# Side-chain replacements in a nanobody against a LysR family regulator

The target was a LysR family transcriptional regulator from Marinomonas, possibly a single domain of the full protein. The site was a mostly helical surface, where charged and polar side chains lay beside a few hydrophobic ones. The binder was a nanobody of 112 residues. All structures and effects on binding were computed rather than measured, and may be mistaken.

Target sequence: MLNNQHLNTFNTLVECKSFTLAAKELNLTQPAVTQHIQKLERELERLLVVRQGKSIEMTPEGEQLYGYIQKVMKEYRLFRKSWDELPSNDGRVDAA

Starting nanobody: EVQLVESGGGLVQAGGSLRLSCVASGIGANVDAMAWYRQPPGNERDWVATIVRGETNYADSVKGRFTVSRDNAKNTLYLQMNSLEPEDTATYYCWDIRQYIWGQGTLVTVSS

Folding the sequences together gives this model.
Amino acid sequence: MLNNQHLNTFNTLVECKSFTLAAKELNLTQPAVTQHIQKLERELERLLVVRQGKSIEMTPEGEQLYGYIQKVMKEYRLFRKSWDELPSNDGRVDAA
Amino acid sequence: EVQLVESGGGLVQAGGSLRLSCVASGIGANVDAMAWYRQPPGNERDWVATIVRGETNYADSVKGRFTVSRDNAKNTLYLQMNSLEPEDTATYYCWDIRQYIWGQGTLVTVSS
């Protein structure tokens, strides 16, 4: 199973278009962000991002992964909303 | 659940200015890590700018003309657009990086 922290780092990097901003958002150093991306690329055996001058670009494989993460996060938000509306403690009503 | 509502779009003459707003509401809403995207008619969605706790990054096509700012007290993100060109015509969306949600968009039309 892919590391959730590394996937989050990748997603944040894509949204920021900047290693500096992604590091700031994640409270990581820039080398740590790079390391997370490299570990993810090694596990997937594909490059996910490339530098284009000052910009960050996704590879086609990176675009595919980003799209998948967006779908998973959408489904998770729907699941969490439904879950958070359940009664606590298997249907018991919590006394305040 | 956080909701994003963009506003401020409209018709503007080339060379003009417009300010868009994106209001974040709901439990846990904030504008600490946000982005602006735009979708020109018949085209794909393009990244415009990102702001993370006051630091910004801009697409080359808008750098020097567009400015992102925010008002944390109002949970509001702004996009000040100056020196508008017909190529800036698009539906503009705000995006919450942490919540993974889009607003509904606001249409900007720049006439020549």
């Amino acid at each position: 199973m892919l590391n959730n922290q590394h996937l989050n780092t990748f997603n944040t990097l894509v949204e920021c278009k900047s290693f500096t901003l992604a590091a700031k958002e994640l409270n990581l150093t820039q080398p740590a962000v790079t390391q997370h991306i490299q570990k993810l690329e090694r596990e997937l055996e594909r490059l996910l991002v490339v530098r284009q001058g000052k910009s960050i670009e996704m590879t086609p494989e990176g675009e595919q992964l980003y799209g998948y993460i967006q779908k998973v996060m959408k489904e998770y938000r729907l699941f969490r909303k439904s879950w958070d509306e359940l009664p606590s403690n298997d249907g018991r009503v919590d006394a305040a | 659940e956080v909701q994003l509502v963009e506003s401020g779009g409209g018709l503007v003459q080339a060379g003009g200015s417009l300010r868009l707003s994106c209001v974040a509401s709901g439990i846990g809403a904030n504008v600490d890590a946000m982005a602006w995207y735009r979708q020109p008619p018949g085209n794909e969605r393009d990244w415009v700018a990102t702001i993370v706790r006051g630091e910004t990054n801009y697409a080359d096509s808008v750098k020097g003309r567009f400015t992102v700012s925010r008002d944390n007290a109002k949970n509001t993100l702004y996009l000040q657009m100056n020196s508008l060109e017909p190529e800036d015509t698009a539906t503009y969306y705000c995006w919450d990086i942490r919540q993974y949600i889009w607003g509904q968009g606001t249409l900007v039309t720049v006439s020549s």

Residues are numbered sequentially along each chain, without an antibody numbering scheme. In the starting model, the nanobody's CDR2 loop lay along the target from Glu15 to Glu25, while CDR3 reached target Asn11, Glu15, Glu25, Met73 and Arg77. Framework residues Tyr37 and Trp47 met target Glu15 and Lys17, respectively. Each variant was made from, and compared with, the best design up to that point, called the parent.

1. I97F+Y100F altered CDR3. Ile97 had rested against target Glu15, while Tyr100 had hydrogen-bonded to target Asn8 and Asn11 and touched Met73. The variant scored far above the starting design and became the parent. Phe97 kept the Glu15 contact. Phe100 gave up the side-chain hydrogen bonds but lay against target Asn11, Ile69, Gln70 and Met73. A nonpolar ring probably suited this partly hydrophobic patch, although either replacement could have supplied the gain.

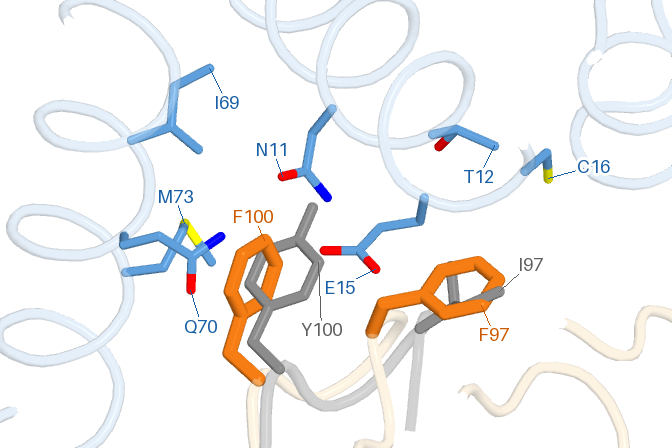
I97F+Y100F near target Asn11, Glu15, Ile69, Gln70 and Met73, with old side chains gray, new ones orange and target residues blue. In every panel, a dashed line is a polar contact in that particular model; the text follows the consensus of the predictions, so the two can differ.

2. In CDR2, V52I+E55G replaced a valine touching target Glu25 and a glutamate that touched target Leu21 and formed a salt bridge with Lys24. The pair was predicted to weaken binding greatly, and the nanobody could not be placed reliably. Glycine cannot form the salt bridge, and the larger isoleucine may have crowded the interface.

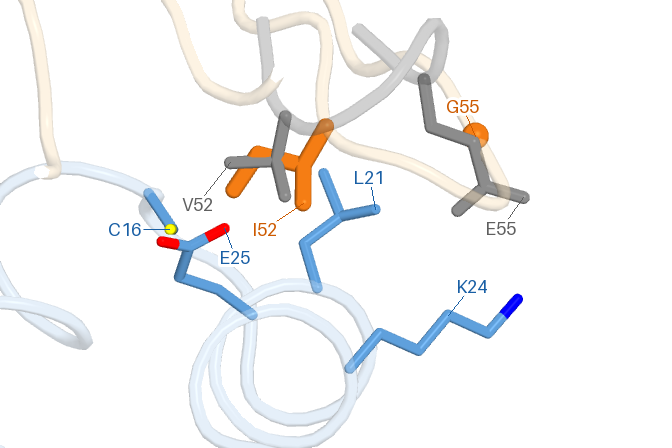
V52I+E55G with target Leu21, Lys24 and Glu25.

3. V52I+R53S combined the same valine replacement with a change at Arg53, which had lain against target Lys24 and hydrogen-bonded to its backbone. This variant scored far below the parent, with no dependable binding geometry. Serine may have been too short to stand in for arginine, but Ile52 remained an equally possible cause.

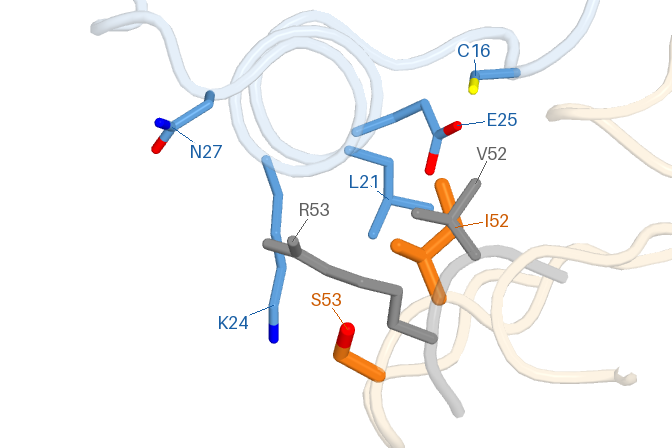
V52I+R53S with target Lys24, Glu25 and Asn27.

4. R53S+F97Y shortened the arginine beside target Lys24 and added a hydroxyl to the ring against target Glu15. Predicted binding was much weaker, and the modelled complex was uncertain. The hydroxyl may have lacked room or a partner, though its effect could not be separated from that of Ser53.

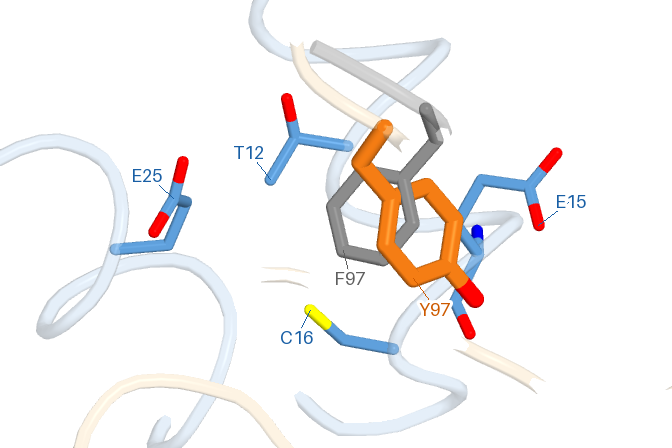
F97Y, overlaid on the parent's pose, near target Thr12, Glu15, Cys16 and Glu25.

5. D32N+R53P changed Asp32 in CDR1, which had no steady target contact, and Arg53, the partner of target Lys24. The result scored far below the parent and had no trustworthy placement. Proline both removes the long side chain and restricts the backbone, so it may have distorted CDR2. An indirect effect of Asn32 was also possible.

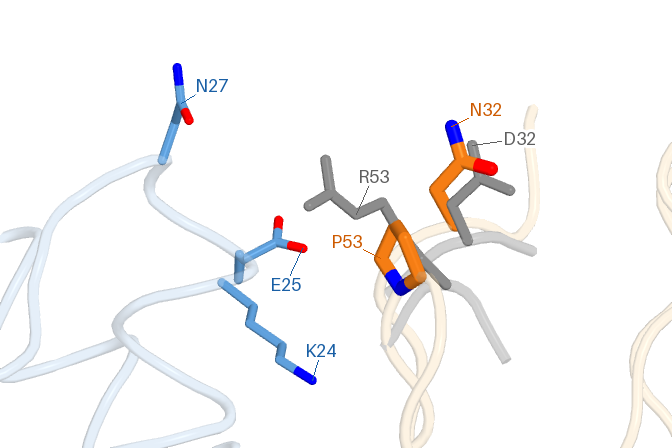
D32N+R53P with target Lys24, Glu25 and Asn27.

6. R98V replaced the CDR3 arginine that formed a salt bridge with target Glu25. On its own, this was predicted to weaken binding greatly, leaving the nanobody's position unresolved. Valine has neither the charge nor the reach of arginine, which suggested that pairing with Glu25 helped anchor the loop.

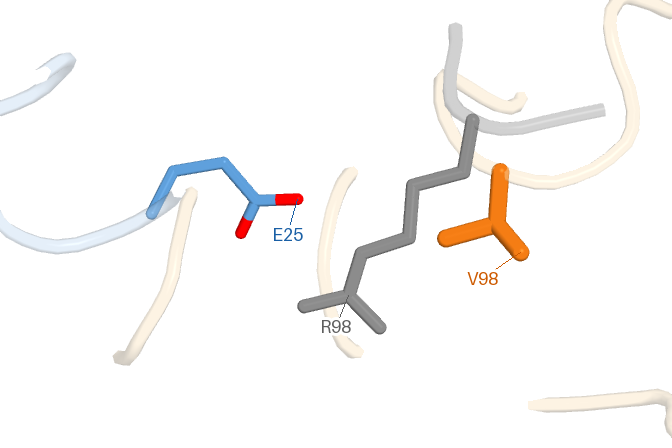
R98V, overlaid on the parent's pose, beside target Glu25.

7. E55S+R98F replaced two charged residues: Glu55, paired with target Lys24, and Arg98, paired with target Glu25. The variant scored far below the parent, and no reliable complex emerged. Neither new side chain could form a salt bridge. Since a replacement at position 98 had already been costly alone, this said little about Ser55.

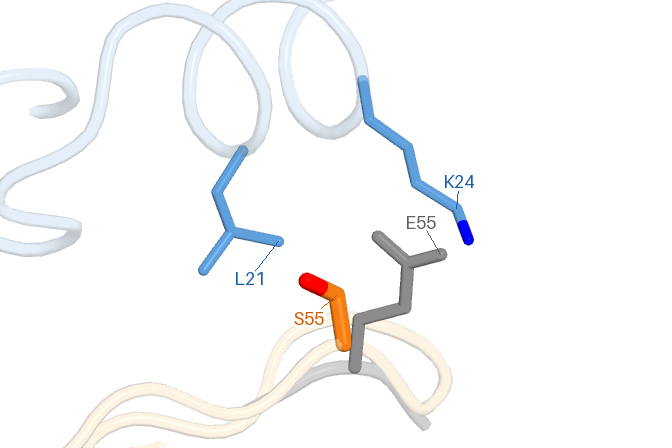
E55S, overlaid on the parent's pose, near target Leu21 and Lys24.

8. R53Y+N57G changed two CDR2 residues that hydrogen-bonded to the target backbone, Arg53 at Lys24 and Asn57 at Cys16 and Lys17. A large weakening of binding was predicted, with the orientation left in doubt. Glycine lacks the amide of asparagine, and a rigid tyrosine ring may have been unable to follow the path of arginine.

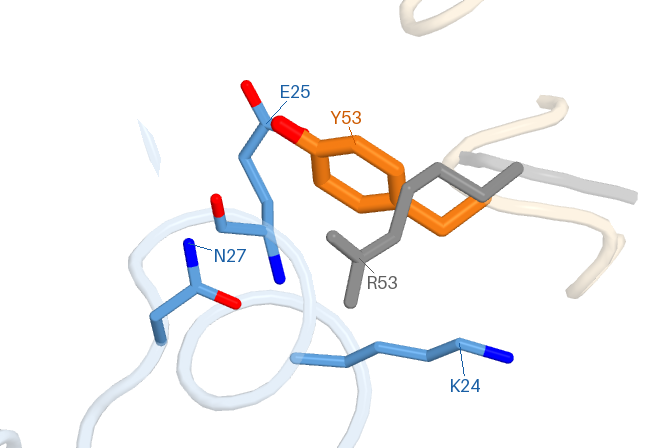
R53Y, overlaid on the parent's pose, near target Lys24, Glu25 and Asn27.

9. W95E replaced a CDR3 tryptophan that hydrogen-bonded to target Glu15 and touched both it and Gln70. The variant scored above the parent and was carried forward. Glu95 sat close to the like charge of target Glu15, which would ordinarily be unfavorable. Elsewhere, nanobody Trp102 gained a hydrogen bond to target Gln70, while Phe100 lost contact with that residue. Removing the bulky ring may have let the interface settle, but the contacts did not fully explain the gain.

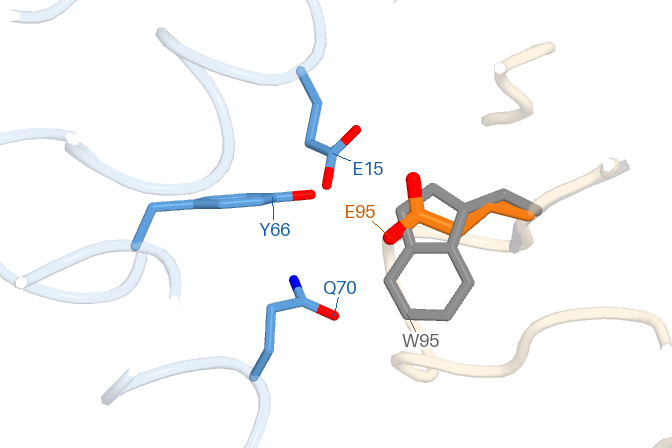
W95E with target Glu15, Tyr66 and Gln70.

10. F97Y+F100I altered the ring against target Glu15 and the ring against target Asn11, Ile69 and Met73. The pair scored far below the parent and could not be positioned with confidence. Isoleucine is hydrophobic but lacks a broad, flat face, and may have covered the patch poorly. Tyr97 could also have been responsible.

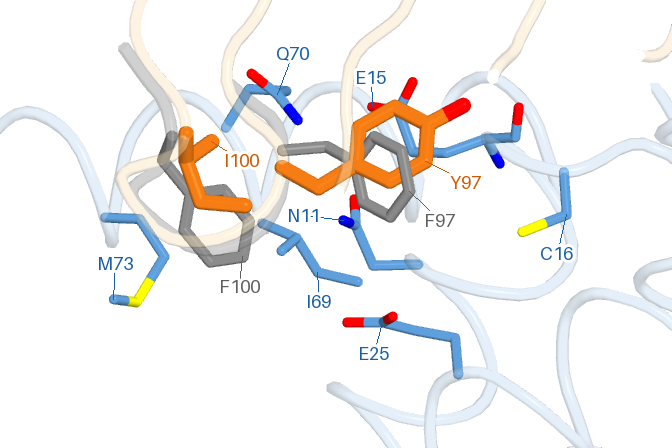
F97Y+F100I, overlaid on the parent's pose, near target Asn11, Glu15, Ile69 and Met73.

11. R53K+F97I replaced Arg53, which now touched target Lys24 and hydrogen-bonded to Asn27, and restored the original isoleucine beside target Glu15. This was predicted to weaken binding. Lys53 kept both contacts, bonded to the target's Lys24 backbone and touched Glu25, while Ile97 still met Glu15. The contacts therefore offered no clear explanation, although loss of the ring at position 97 was a candidate.

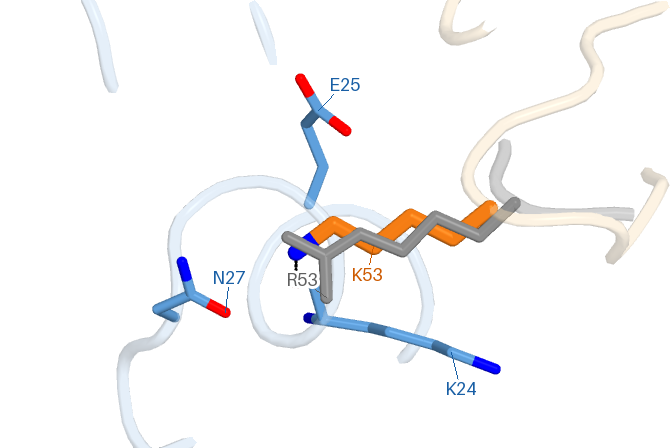
R53K with target Lys24, Glu25 and Asn27.

12. F100G removed the side chain lying against target Asn11, Ile69 and Met73. The variant scored far below the parent, without a credible binding arrangement. Glycine would leave the hydrophobic patch uncovered and make CDR3 more flexible, and both effects probably contributed.

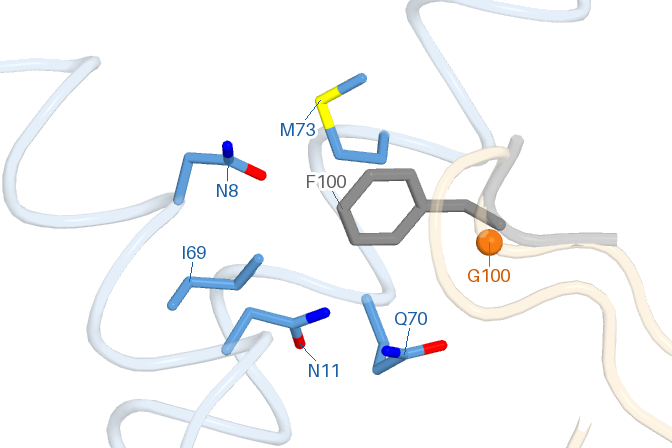
F100G, overlaid on the parent's pose, near target Asn11, Ile69, Gln70 and Met73.

13. T50V+V52N exchanged polar and nonpolar character at two CDR2 positions. Thr50 had hydrogen-bonded to the backbone of target Glu15 and touched Cys16, and Val52 had touched target Glu25. Predicted binding weakened sharply, and the model of the complex was unreliable. Valine resembles threonine in shape but lacks its hydroxyl, while asparagine may have been too polar for position 52.

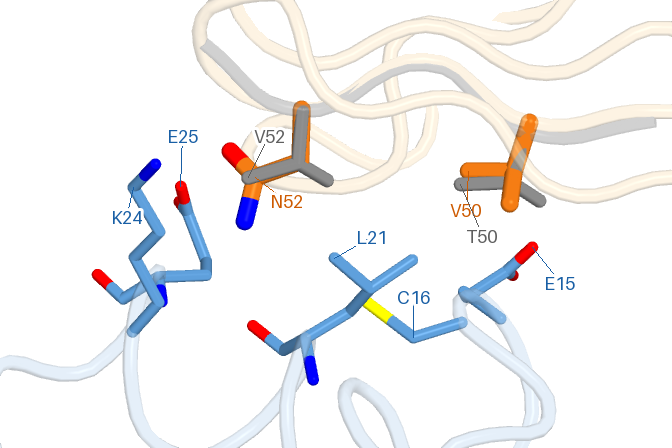
T50V+V52N, overlaid on the parent's pose, near target Glu15, Cys16, Leu21 and Glu25.

14. A33S+E95S replaced Ala33 in CDR1, which only grazed target Glu25, and Glu95, which lay near target Glu15. The pair was predicted to strengthen binding and became the parent. Ser33 hydrogen-bonded to target Glu25, and Ser95 made no steady contact. Nanobody Trp47 gained a bond to the target's Glu15 backbone and Val52 reached target Leu21 and Lys24, although Arg53 lost its bond to target Asn27. The new serine bond, relief of charge repulsion, or both could explain the gain.

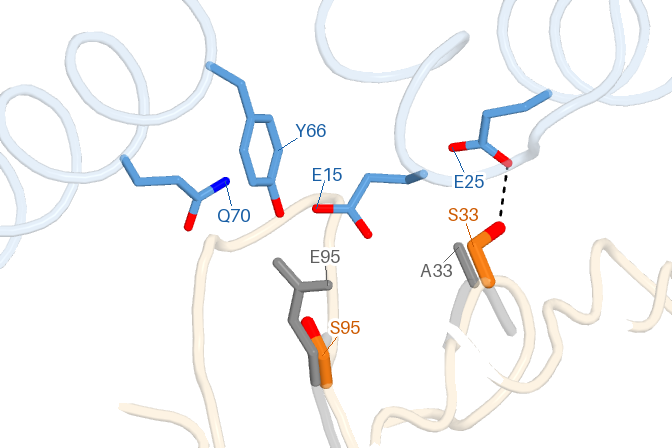
A33S+E95S with target Glu15, Glu25, Tyr66 and Gln70.

15. F97L replaced the ring that now lay against target Glu15 and Glu25. It scored below the parent. Leu97 only brushed target Glu15 and Cys16. In addition, nanobody Tyr37 lost its hydrogen bond to target Glu15, and Phe100 lost contact with target Ile69. The ring apparently filled this space better and supported neighboring contacts.

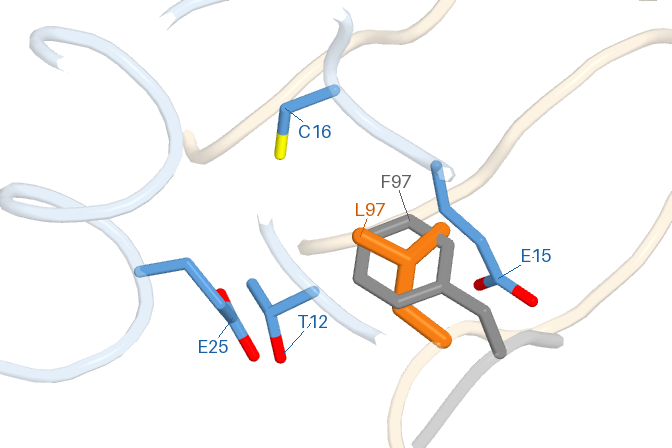
F97L with target Thr12, Glu15, Cys16 and Glu25.

16. E55R+F100H reversed the charge paired with target Lys24 and changed the ring against target Asn11, Ile69, Gln70 and Met73. Weaker binding was predicted. Arg55 touched target Lys24 without a salt bridge. Of the four former partners, His100 kept only Met73, though its backbone bonded to target Arg77. Positive charge beside a lysine and a smaller, more polar ring on the patch were both plausible causes.

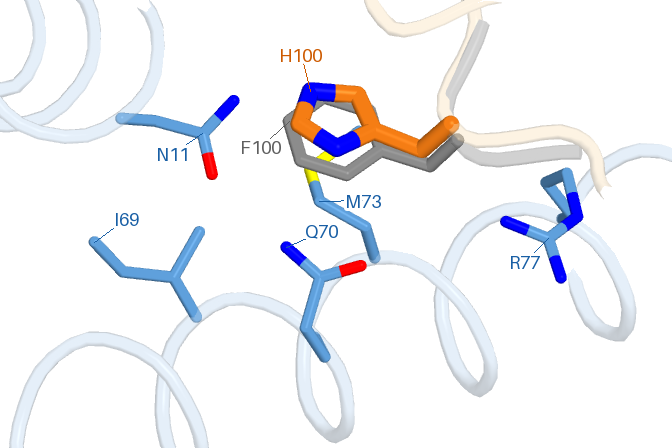
F100H with target Asn11, Ile69, Gln70, Met73 and Arg77.

17. S33D replaced the serine that hydrogen-bonded to target Glu25. The variant scored below the parent. Asp33 put a negative charge against that glutamate, and nanobody Arg53 lost a salt bridge it had formed with the same residue. Repulsion, together with the lost hydrogen bond, probably accounted for the decline.

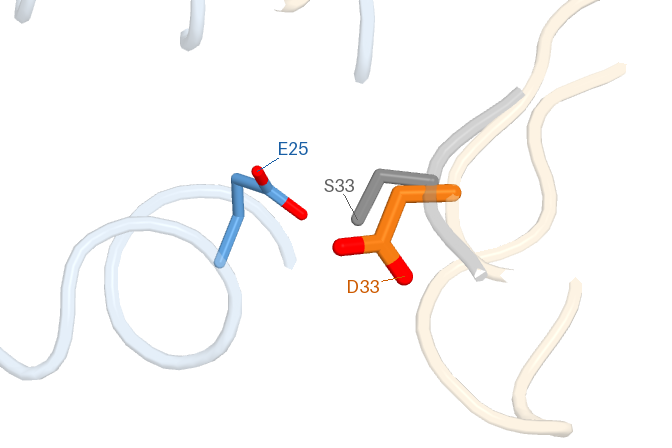
S33D beside target Glu25.

18. N57A removed the amide that hydrogen-bonded to the backbone of target Cys16 and Lys17. The replacement was predicted to weaken binding. Ala57 made only glancing contact with target Cys16 and Leu21, which suggested that the hydrogen bonds had helped hold CDR2 in place.

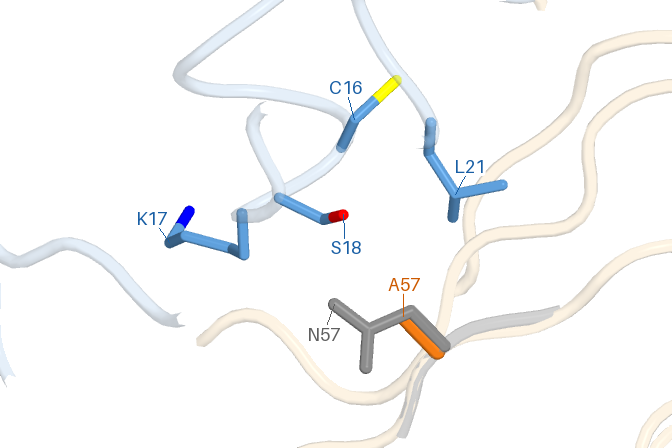
N57A with target Cys16, Lys17, Ser18 and Leu21.

The best design overall was variant 14, which carried A33S+W95S+I97F+Y100F relative to the start. It scored far above the starting nanobody, and its interface was modelled with confidence.

Final nanobody: EVQLVESGGGLVQAGGSLRLSCVASGIGANVDSMAWYRQPPGNERDWVATIVRGETNYADSVKGRFTVSRDNAKNTLYLQMNSLEPEDTATYYCSDFRQFIWGQGTLVTVSS

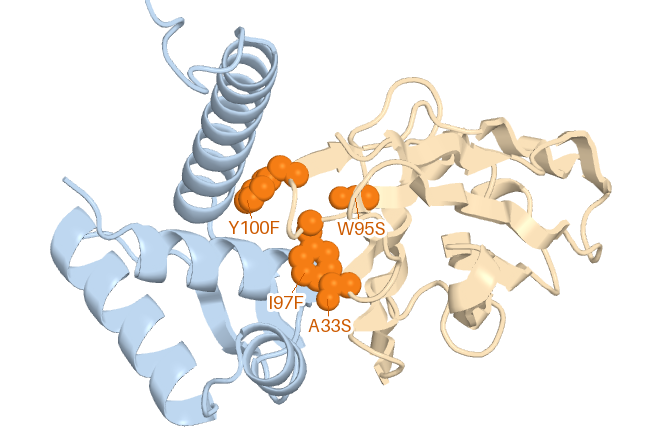
The whole final complex, with the target pale blue, the nanobody pale orange and side chains that differ from the start as orange spheres.

The predictions favored phenylalanine at two CDR3 positions: 97, against target Glu15 and Glu25, and 100, over the patch around target Ile69 and Met73. Around target Glu25 they favored positive charges and hydrogen-bond donors, supplied by Arg98, Arg53 and Ser33. The nanobody's Glu55 complemented target Lys24, while Thr50 and Asn57 bonded to the target backbone from Glu15 to Lys17. Position 95 did best with a small, neutral residue. The evidence for Ser33 over alanine, and for Thr50, Val52, Arg53, Glu55 and Ser95, came from paired replacements and was less direct.

The predictions argued against placing an acid at position 33, removing the charge at 98 or the amide at 57, and giving up either phenylalanine ring. Overall, they favored a binder that covered the target's hydrophobic patch, matched its charges and satisfied its exposed backbone.